# Recognition of a fructose transporter surface by a minibinder

A protein surface that mixes hydrophobic side chains with polar and charged groups poses a double problem: a partner must cover the former without stripping the latter of water and leaving them unpaired. Here the surface belongs to the PTS system fructose-specific EIIABC component, possibly a single domain of it, and the partner is a 94-residue minibinder.

Target sequence: MLDEKNVFLNVEIDTKNDVLKFLAKKAVENGIAKNEEGVFKDLLARETDYSTGIQDGFAIPHAKSSNVIKPSIFYITTKKELKWETLDGSKVRYIFSLMVPEQNENNVHLMMLSKLATCLMEDDFKKEIISSEDKNSLIKYISKKMEEE

Starting binder sequence: MPRVEVDEKLPEEVQEKARRAAEKVAERDPDLLEGVDRVVIEFHKQKGKVYIADAHFYDEEGFQVAVFRLILFSFINIAKGTGMDGKKMYLDVR

This is the structural model for those sequences.
């Protein structure tokens, strides 16, 4: 479920680690998490284990964290391309972030990752969200596609 | 142990990932293993370096008893489907 408060377009952030810091800060500000440094460390630990960069400018930094109060999805685009290890060598501009509590309903994070990964396989999905600058349209579109089976 | 057949349309490295994913599905659901004779993994979709395949589980009489969609990314390796008991599940098959 993509909340308007969790969408940030054309942010001026220049590095992967600063994106993770931004996400942690916004997660606490938006009532999704209770410990900013803890969330950042959990996102970084997951990223360090294996890069979450995919292809075509996308990345999915995510964490299952005891610092997260409720499941959430963030969508961020950056003004500049970011250096991020990806499958195709592309730099990253389009970031989905998934955060779920450590004690969550069975496999909610796997369900959320599965739905998002399936969406990112579709050319129409990527084209639509890359070309859109309207926050409300983006939220409606992404939410609709994430609810499809 | 069921026989696993993997679609040759998948690259060899992805074929091995898919085979292991199907084996992990069977390991996570012991009832599935008991009733299954053969698993057929078919290519479904590729976009760049990411693959989706379907693992079809068959009993000795040739009836399909389960299907799991395998989402095979670098860091995302998820099987989603319905087991022999009709329950939907999402499994980490990395």
């Amino acid at each position: 479920m993509l909340d308007e408060k969790n969408v940030f377009l054309n942010v001026e952030i220049d590095t992967k680690n600063d994106v993770l810091k931004f996400l942690a800060k916004k997660a606490v500000e938006n009532g999704i998490a209770k410990n900013e440094e803890g969330v950042f460390k959990d996102l970084l630990a997951r990223e360090t284990d294996y890069s979450t960069g995919i292809q075509d400018g996308f990345a999915i930094p995510h964490a299952k964290s005891s610092n997260v109060i409720k499941p959430s999805i963030f969508y961020i685009t950056t003004k500049k391309e970011l250096k991020w290890e990806t499958l195709d060598g592309s730099k990253v501009r389009y970031i989905f972030s998934l955060m779920v509590p450590e004690q969550n309903e069975n496999n909610v994070h796997l369900m959320m990752l599965s739905k998002l990964a399936t969406c990112l396989m579709e050319d129409d999905f990527k084209k639509e969200i890359i070309s859109s600058e309207d926050k409300n349209s983006l939220i409606k579109y992404i939410s609709k596609k994430m609810e499809e089976e | 142990m069921p026989r696993v057949e993997v679609d040759e349309k998948l690259p060899e490295e992805v074929q091995e990932k898919a085979r292991r994913a199907a084996e992990k599905v069977a390991e996570r659901d012991p009832d599935l293993l008991e009733g299954v004779d053969r698993v057929v993994i078919e290519f479904h979709k590729q976009k760049g370096k990411v693959y989706i395949a379907d693992a079809h589980f068959y009993d000795e009489e040739g009836f399909q008893v389960a299907v799991f969609r395998l989402i095979l990314f670098s860091f995302i390796n998820i099987a989603k489907g319905t087991g022999m008991d009709g329950k939907k599940m999402y499994l980490d098959v990395r």

The site combines a helical stretch of the target, from Leu110 to Met121, with loops bearing Tyr50, Ile54, Gln55 and Leu87. Each mutant is compared with the template, the best design up to that point. All structures and binding outcomes here are computed predictions, not measured results.

## Ile76Val and Tyr90Gln

The binder's loop residue Ile76 only grazes target Ile60, Leu113 and Ala117. Its strand residue Tyr90 lies against target Leu110, Met111 and Ser114 and makes a backbone hydrogen bond to Asn107.

With valine and glutamine in their places, the mutant ranks far worse and cannot be placed reliably on the target. Losing aromatic cover over the helix is a plausible cause, though the two mutations cannot be separated.

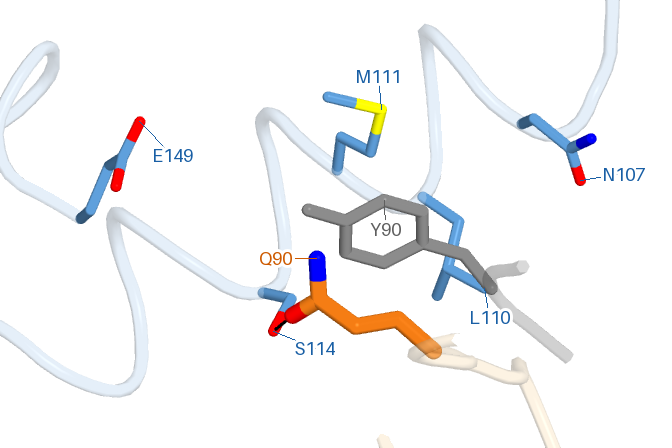
Tyr90Gln near target Asn107, Leu110, Met111 and Ser114, with the old side chain gray, the new one orange and target residues blue. Each close-up shows one of several predicted models, with close polar atoms joined by dashes; the discussion ignores those that don't recur across predictions.

## Val50Gln and Phe75Leu

Binder Val50, on a strand, touches target Gln55 and Met121, while binder Phe75 reaches from a loop to target Tyr50, Thr52, Ile54 and His62.

The mutant ranks about the same, and the template stands. Its glutamine hydrogen-bonds to target Gln55 but leaves Met121. Its leucine meets target Thr52, Ile54 and Ile60 and bonds through its backbone to Arg46. Binder Lys49 and Phe73 lose contacts, so gains and losses may cancel.

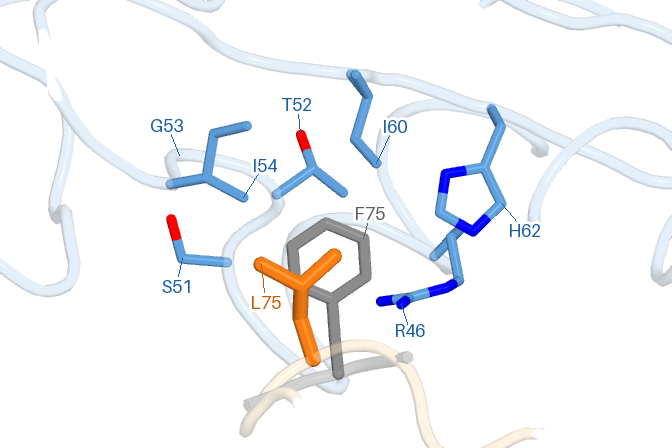
Phe75Leu among target Arg46, Thr52, Ile54, Ile60 and His62.

## Phe75Asn and Tyr90Phe

A small amide replaces the binder's ring beside target Ile54, and the tyrosine over target Leu110 and Met111 loses its hydroxyl.

The pair is expected to reduce affinity sharply, and no dependable binding geometry emerges. Asparagine may be too polar for its surroundings, but the missing hydroxyl could also matter.

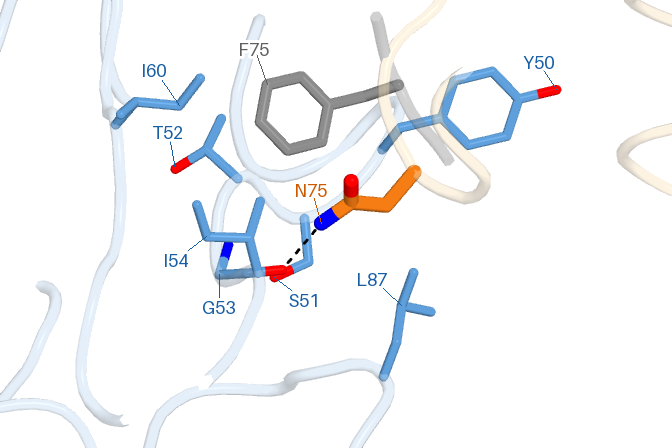
Phe75Asn beside target Tyr50, Thr52, Ile54 and Ile60.

## Val50Met and Ser74Gly

Binder Val50, against target Gln55 and Met121, becomes longer and more flexible. Binder Ser74, a loop residue that hydrogen-bonds to target Tyr50 and touches Leu87, loses its side chain.

This mutant ranks far better and becomes the template. Methionine keeps valine's partners, and glycine only brushes those of serine, so the contacts do not explain the gain. Methionine may fit more closely, or glycine may allow the loop a more favorable turn.

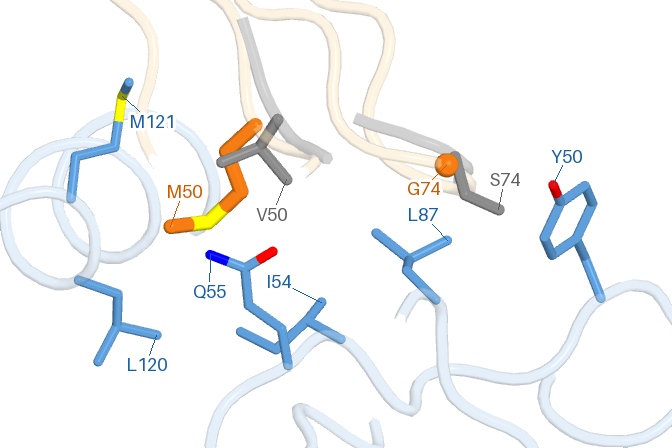
Val50Met and Ser74Gly with target Tyr50, Gln55, Leu87 and Met121.

## Phe73His and Gly74Leu

In that same binder loop, Phe73 rests on target Ala117 and Met121, while Gly74 skims target Tyr50 and Leu87.

Histidine and leucine together rank far worse. Both contact target Leu87, leaving position 73 off the helix, and binder Phe75 loses target Tyr50. A more polar ring, added bulk at position 74, or both may rearrange the loop.

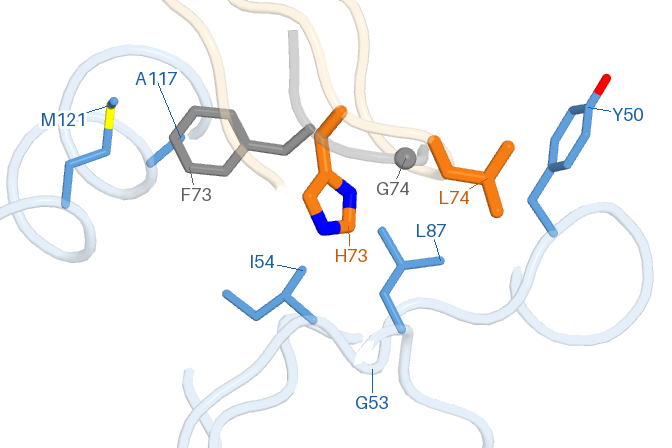
Phe73His and Gly74Leu with target Tyr50, Leu87, Ala117 and Met121.

## Ile78Val and Arg94Leu

Binder Ile78 projects from a strand onto target Leu110, Leu113 and Ser114. The binder's terminal Arg94 forms a salt bridge with target Asp49 and leans on Tyr50.

These mutations are expected to reduce affinity. Valine falls short of target Leu113, and leucine finds no lasting partner. Either the thinner packing or the lost ion pair could be responsible.

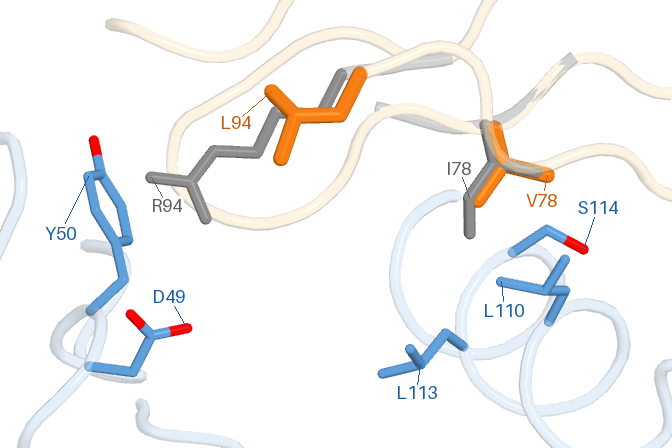
Ile78Val and Arg94Leu with target Asp49, Tyr50, Leu110, Leu113 and Ser114.

## Phe75Leu and Ile78Gln

Binder Phe75 now contacts target Tyr50, Thr52, Ile54, Ile60 and His62. It again becomes leucine, while an amide replaces binder Ile78 against the target helix.

The result ranks far worse. Leucine retains target Thr52 and Ile54 and adds a backbone bond to Arg46. Glutamine hydrogen-bonds to the target backbone at Leu110 and Ser114 but loses Leu113. Since leucine is tolerated in an earlier pairing, suspicion falls on glutamine, whose bonds may not repay the cost of shedding water.

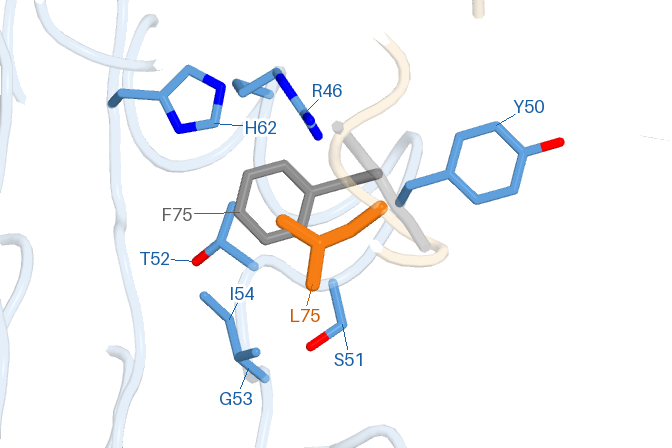
Phe75Leu near target Arg46, Tyr50, Thr52, Ile54 and His62.

## Phe73Asn and Tyr90Phe

Two binder aromatics change: Phe73, on target Ala117 and Met121, and Tyr90, on target Leu110, Met111 and Ser114.

Predicted affinity falls steeply. Phenylalanine preserves the tyrosine's packing and makes a backbone bond to target Asn107, but asparagine, like histidine before it, trades the helix for target Leu87. Binder Met50 and Ile76 pick up target Ala117. The pattern suggests that position 73 needs a hydrophobic group, without excluding a role for the tyrosine hydroxyl.

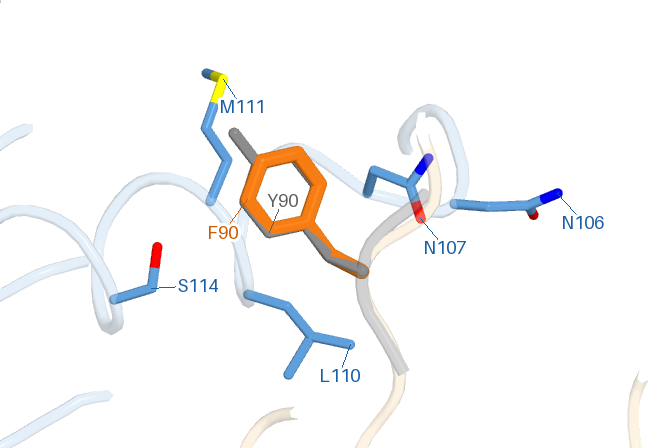
Tyr90Phe against target Asn107, Leu110, Met111 and Ser114.

## Lys80Asn and Tyr90Val

The binder's strand residue Lys80 has only glancing contact with target Ser114 and Glu149. It is shortened together with binder Tyr90, which covers target Leu110, Met111 and Ser114.

The mutant ranks worse. Asparagine remains marginal, and valine touches target Asn107, Leu110 and Met111 but not Ser114. Valine probably spans too little of the helix to replace a ring.

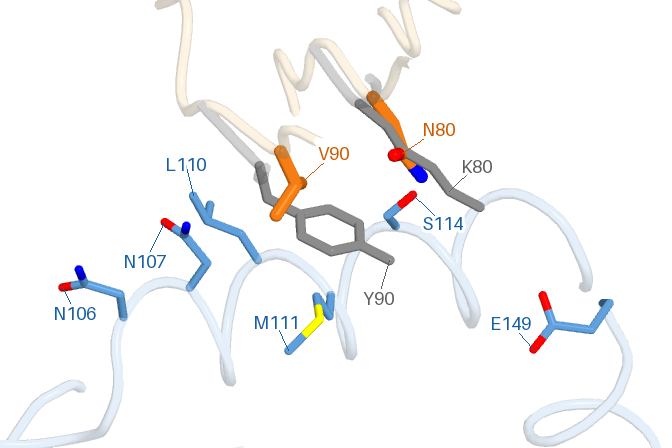
Tyr90Val and Lys80Asn with target Asn107, Leu110, Met111, Ser114 and Glu149.

## Gly48Ser and Met50Tyr

Binder Gly48, in a loop just within reach of target Gln55, gains a side chain. Binder Met50, against target Gln55 and Met121, becomes aromatic.

A large reduction in affinity is expected. Both new residues hydrogen-bond to target Gln55, and the tyrosine also contacts target Ile54, Leu87 and Met121. However, binder Lys47 and Lys49 lose their backbone bonds to that glutamine. The new side chains appear to displace a more valuable main-chain arrangement.

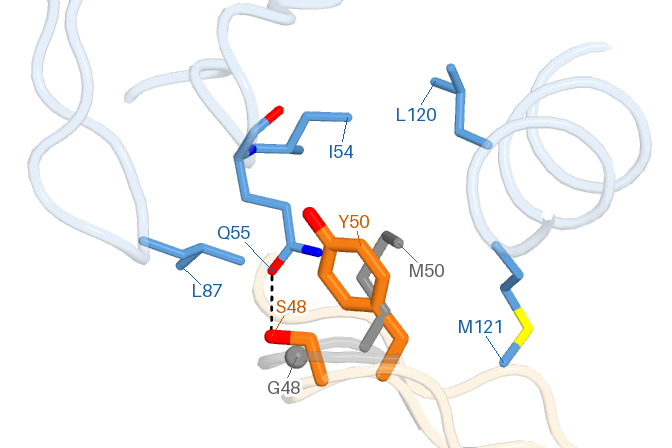
Met50Tyr and Gly48Ser with target Ile54, Gln55, Leu87 and Met121.

## Gln46Tyr and Ile78Phe

Rings replace two binder strand residues: Gln46, which scarcely reaches target Met121, and Ile78, seated on target Leu110, Leu113 and Ser114.

The mutant ranks far worse, with no convincing model of the complex. Phenylalanine may be too large for the space against the helix, although the tyrosine could contribute.

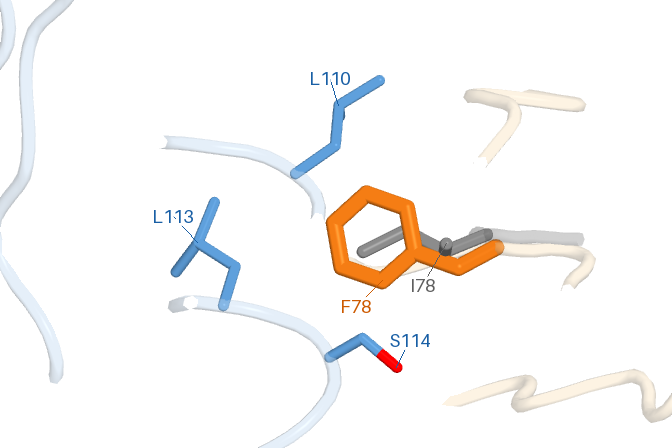
Ile78Phe facing target Leu110, Leu113 and Ser114.

## Gln46Arg and Phe75Val

Binder Gln46, at the fringe of target Met121, acquires a positive charge. Binder Phe75, among target Tyr50, Thr52, Ile54, Ile60 and His62, shrinks to a branched aliphatic residue.

The pair is expected to enhance affinity and is carried into the template. The arginine stays peripheral. Valine keeps all the ring's partners except target His62 and adds a backbone bond to target Arg46. Binder Met50 gains target Ile54, and binder Lys47 exchanges its salt bridge with target Asp123 for hydrogen bonds to the backbone of Leu120 and Glu122. The binder may be settling more closely, but neither mutation can be credited alone.

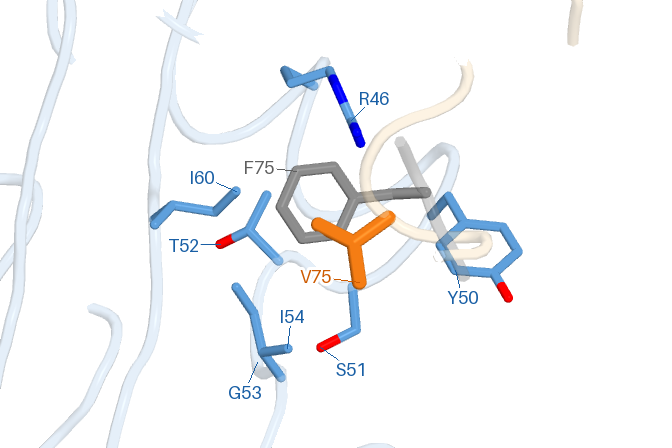
Phe75Val among target Arg46, Tyr50, Thr52, Ile54 and Ile60.

## Glu60Asp and Met84Ser

Binder Glu60 and Met84 occupy loops and make no persistent contact with the target.

Shortening both leaves the ranking essentially unchanged, and the template is retained. The new residues also lie outside the interface, which probably explains the indifference.

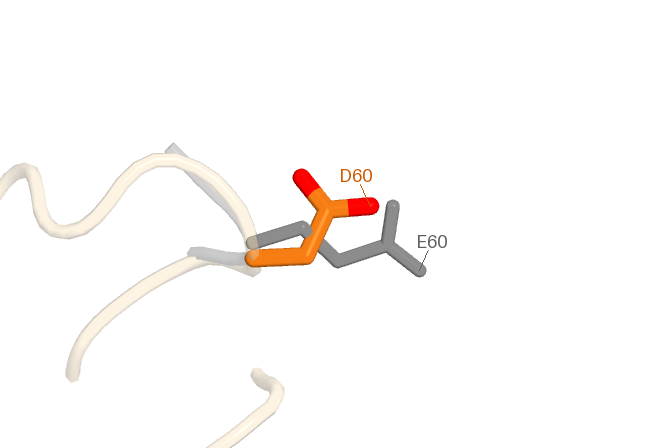
Glu60Asp, with no target residue near enough to be drawn.

## Lys47Ile and Ile76Met

Binder Lys47 bonds through its own backbone to target Gln55, lies along Met121 and hydrogen-bonds to the target backbone at Leu120 and Glu122. Binder Ile76 touches target Ile60.

This mutant ranks far worse, and its placement is uncertain. Isoleucine has neither lysine's reach nor its ammonium group, a likely liability, though methionine may also disturb its loop.

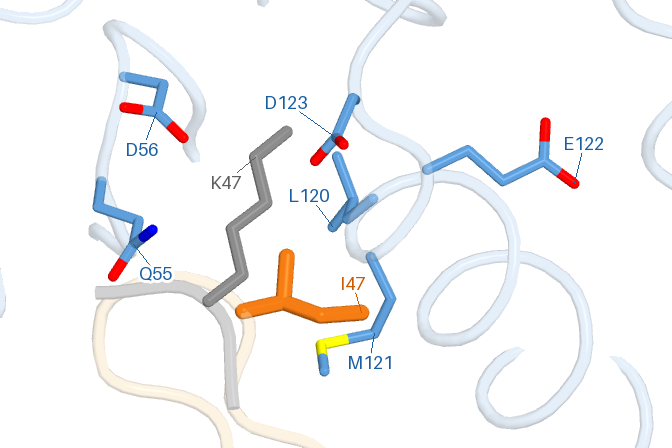
Lys47Ile, laid onto the template's pose, with target Gln55, Leu120, Met121 and Glu122.

## Ile76Leu and Tyr90Val

Binder Ile76, on target Ile60, is exchanged for its isomer, and valine again replaces binder Tyr90 over target Leu110, Met111 and Ser114.

Reduced affinity is predicted. Leucine adds target Leu113, and binder Lys47 regains its bridge to target Asp123. Valine keeps the backbone bond to target Asn107 but again misses Ser114. The recurrence strengthens the inference that position 90 needs a larger side chain.

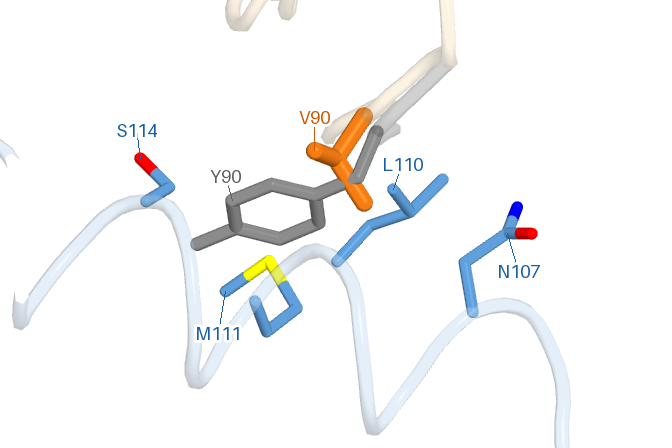
Tyr90Val beside target Asn107, Leu110, Met111 and Ser114.

## Ile71Tyr and Arg94Lys

Binder Ile71 sits on a strand against target Ser114 and Ala117. Binder Arg94 pairs with target Asp49, close to the like charge of target Arg46.

With tyrosine and lysine, the design ranks far worse and yields no trustworthy complex. Because lysine conserves the charge, crowding of the helix by tyrosine is the likelier, unproven explanation.

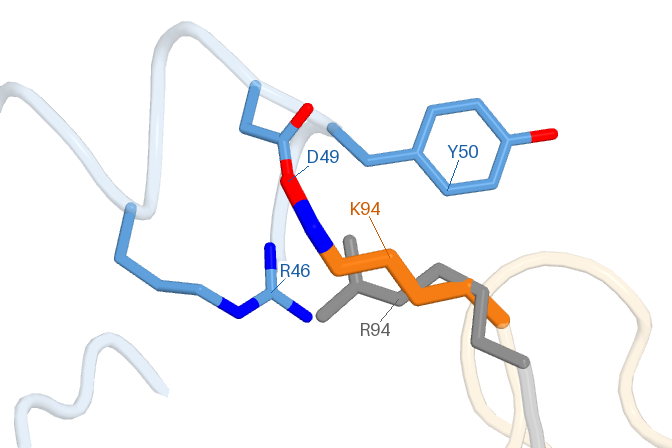
Arg94Lys near target Arg46, Asp49 and Tyr50.

## Lys49Leu and Tyr90Phe

The binder's loop residue Lys49 touches target Leu87 and makes a backbone bond to Gln55. It loses its charge, while binder Tyr90, on the target helix, loses its hydroxyl.

The combination is expected to reduce affinity greatly. Both positions keep their contacts, and leucine adds target Asp88. Elsewhere, binder Lys45 and Lys47 gain salt bridges, but Lys47 releases the backbone of target Leu120 and Glu122, and binder Met50 loses target Ile54. That shift may be costly. Every mutant containing Tyr90Phe ranks far worse, however, so the hydroxyl may matter in a way the contacts do not reveal.

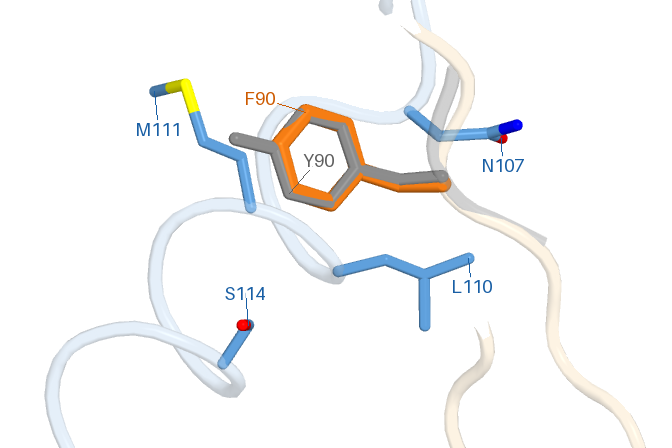
Tyr90Phe with target Asn107, Leu110, Met111 and Ser114.

## The resulting design

The best design carries Gln46Arg, Val50Met, Ser74Gly and Phe75Val. It ranks far better than the starting binder, and its interface is predicted with confidence.

Final binder sequence: MPRVEVDEKLPEEVQEKARRAAEKVAERDPDLLEGVDRVVIEFHKRKGKMYIADAHFYDEEGFQVAVFRLILFGVINIAKGTGMDGKKMYLDVR

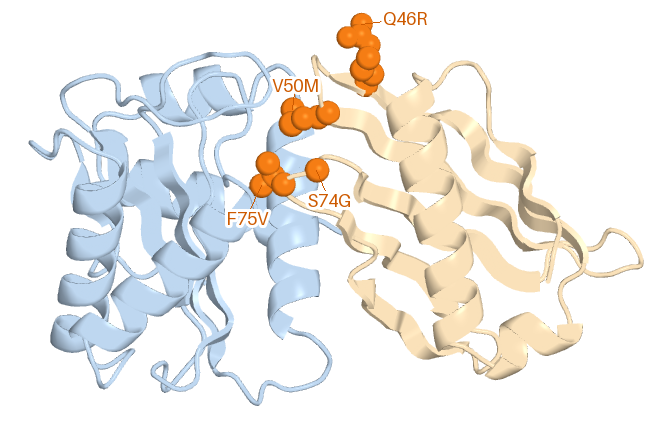
The whole final complex, with the target pale blue, the binder pale orange and side chains that differ from the start as orange spheres.

## What the target asks of a binder

Along the target's helical stretch, the predictions favor hydrophobic cover of matched size: binder Ile71 and Ile78 around target Ser114, binder Phe73 on target Ala117 and Met121, and binder Tyr90 over target Leu110 and Met111. Toward the target loops, they favor flexible methionine at binder position 50, glycine at 74 and compact, nonpolar valine at 75.

The favored polar contacts mostly involve backbone atoms. Binder Lys47 and Lys49 hold target Gln55, and Lys47 also reaches the target main chain at Leu120 and Glu122. Binder Arg94 adds an ion pair with target Asp49.

Because the mutations come in pairs, preferences at single positions remain inferences. Within that limit, the predictions argue against polar residues at binder positions 73, 75 and 78, aromatic rings at 50, 71 and 78, aliphatic replacements for Lys47 or Lys49, and any tested substitute for Tyr90. They also disfavor new side-chain contacts won at the expense of established backbone hydrogen bonds.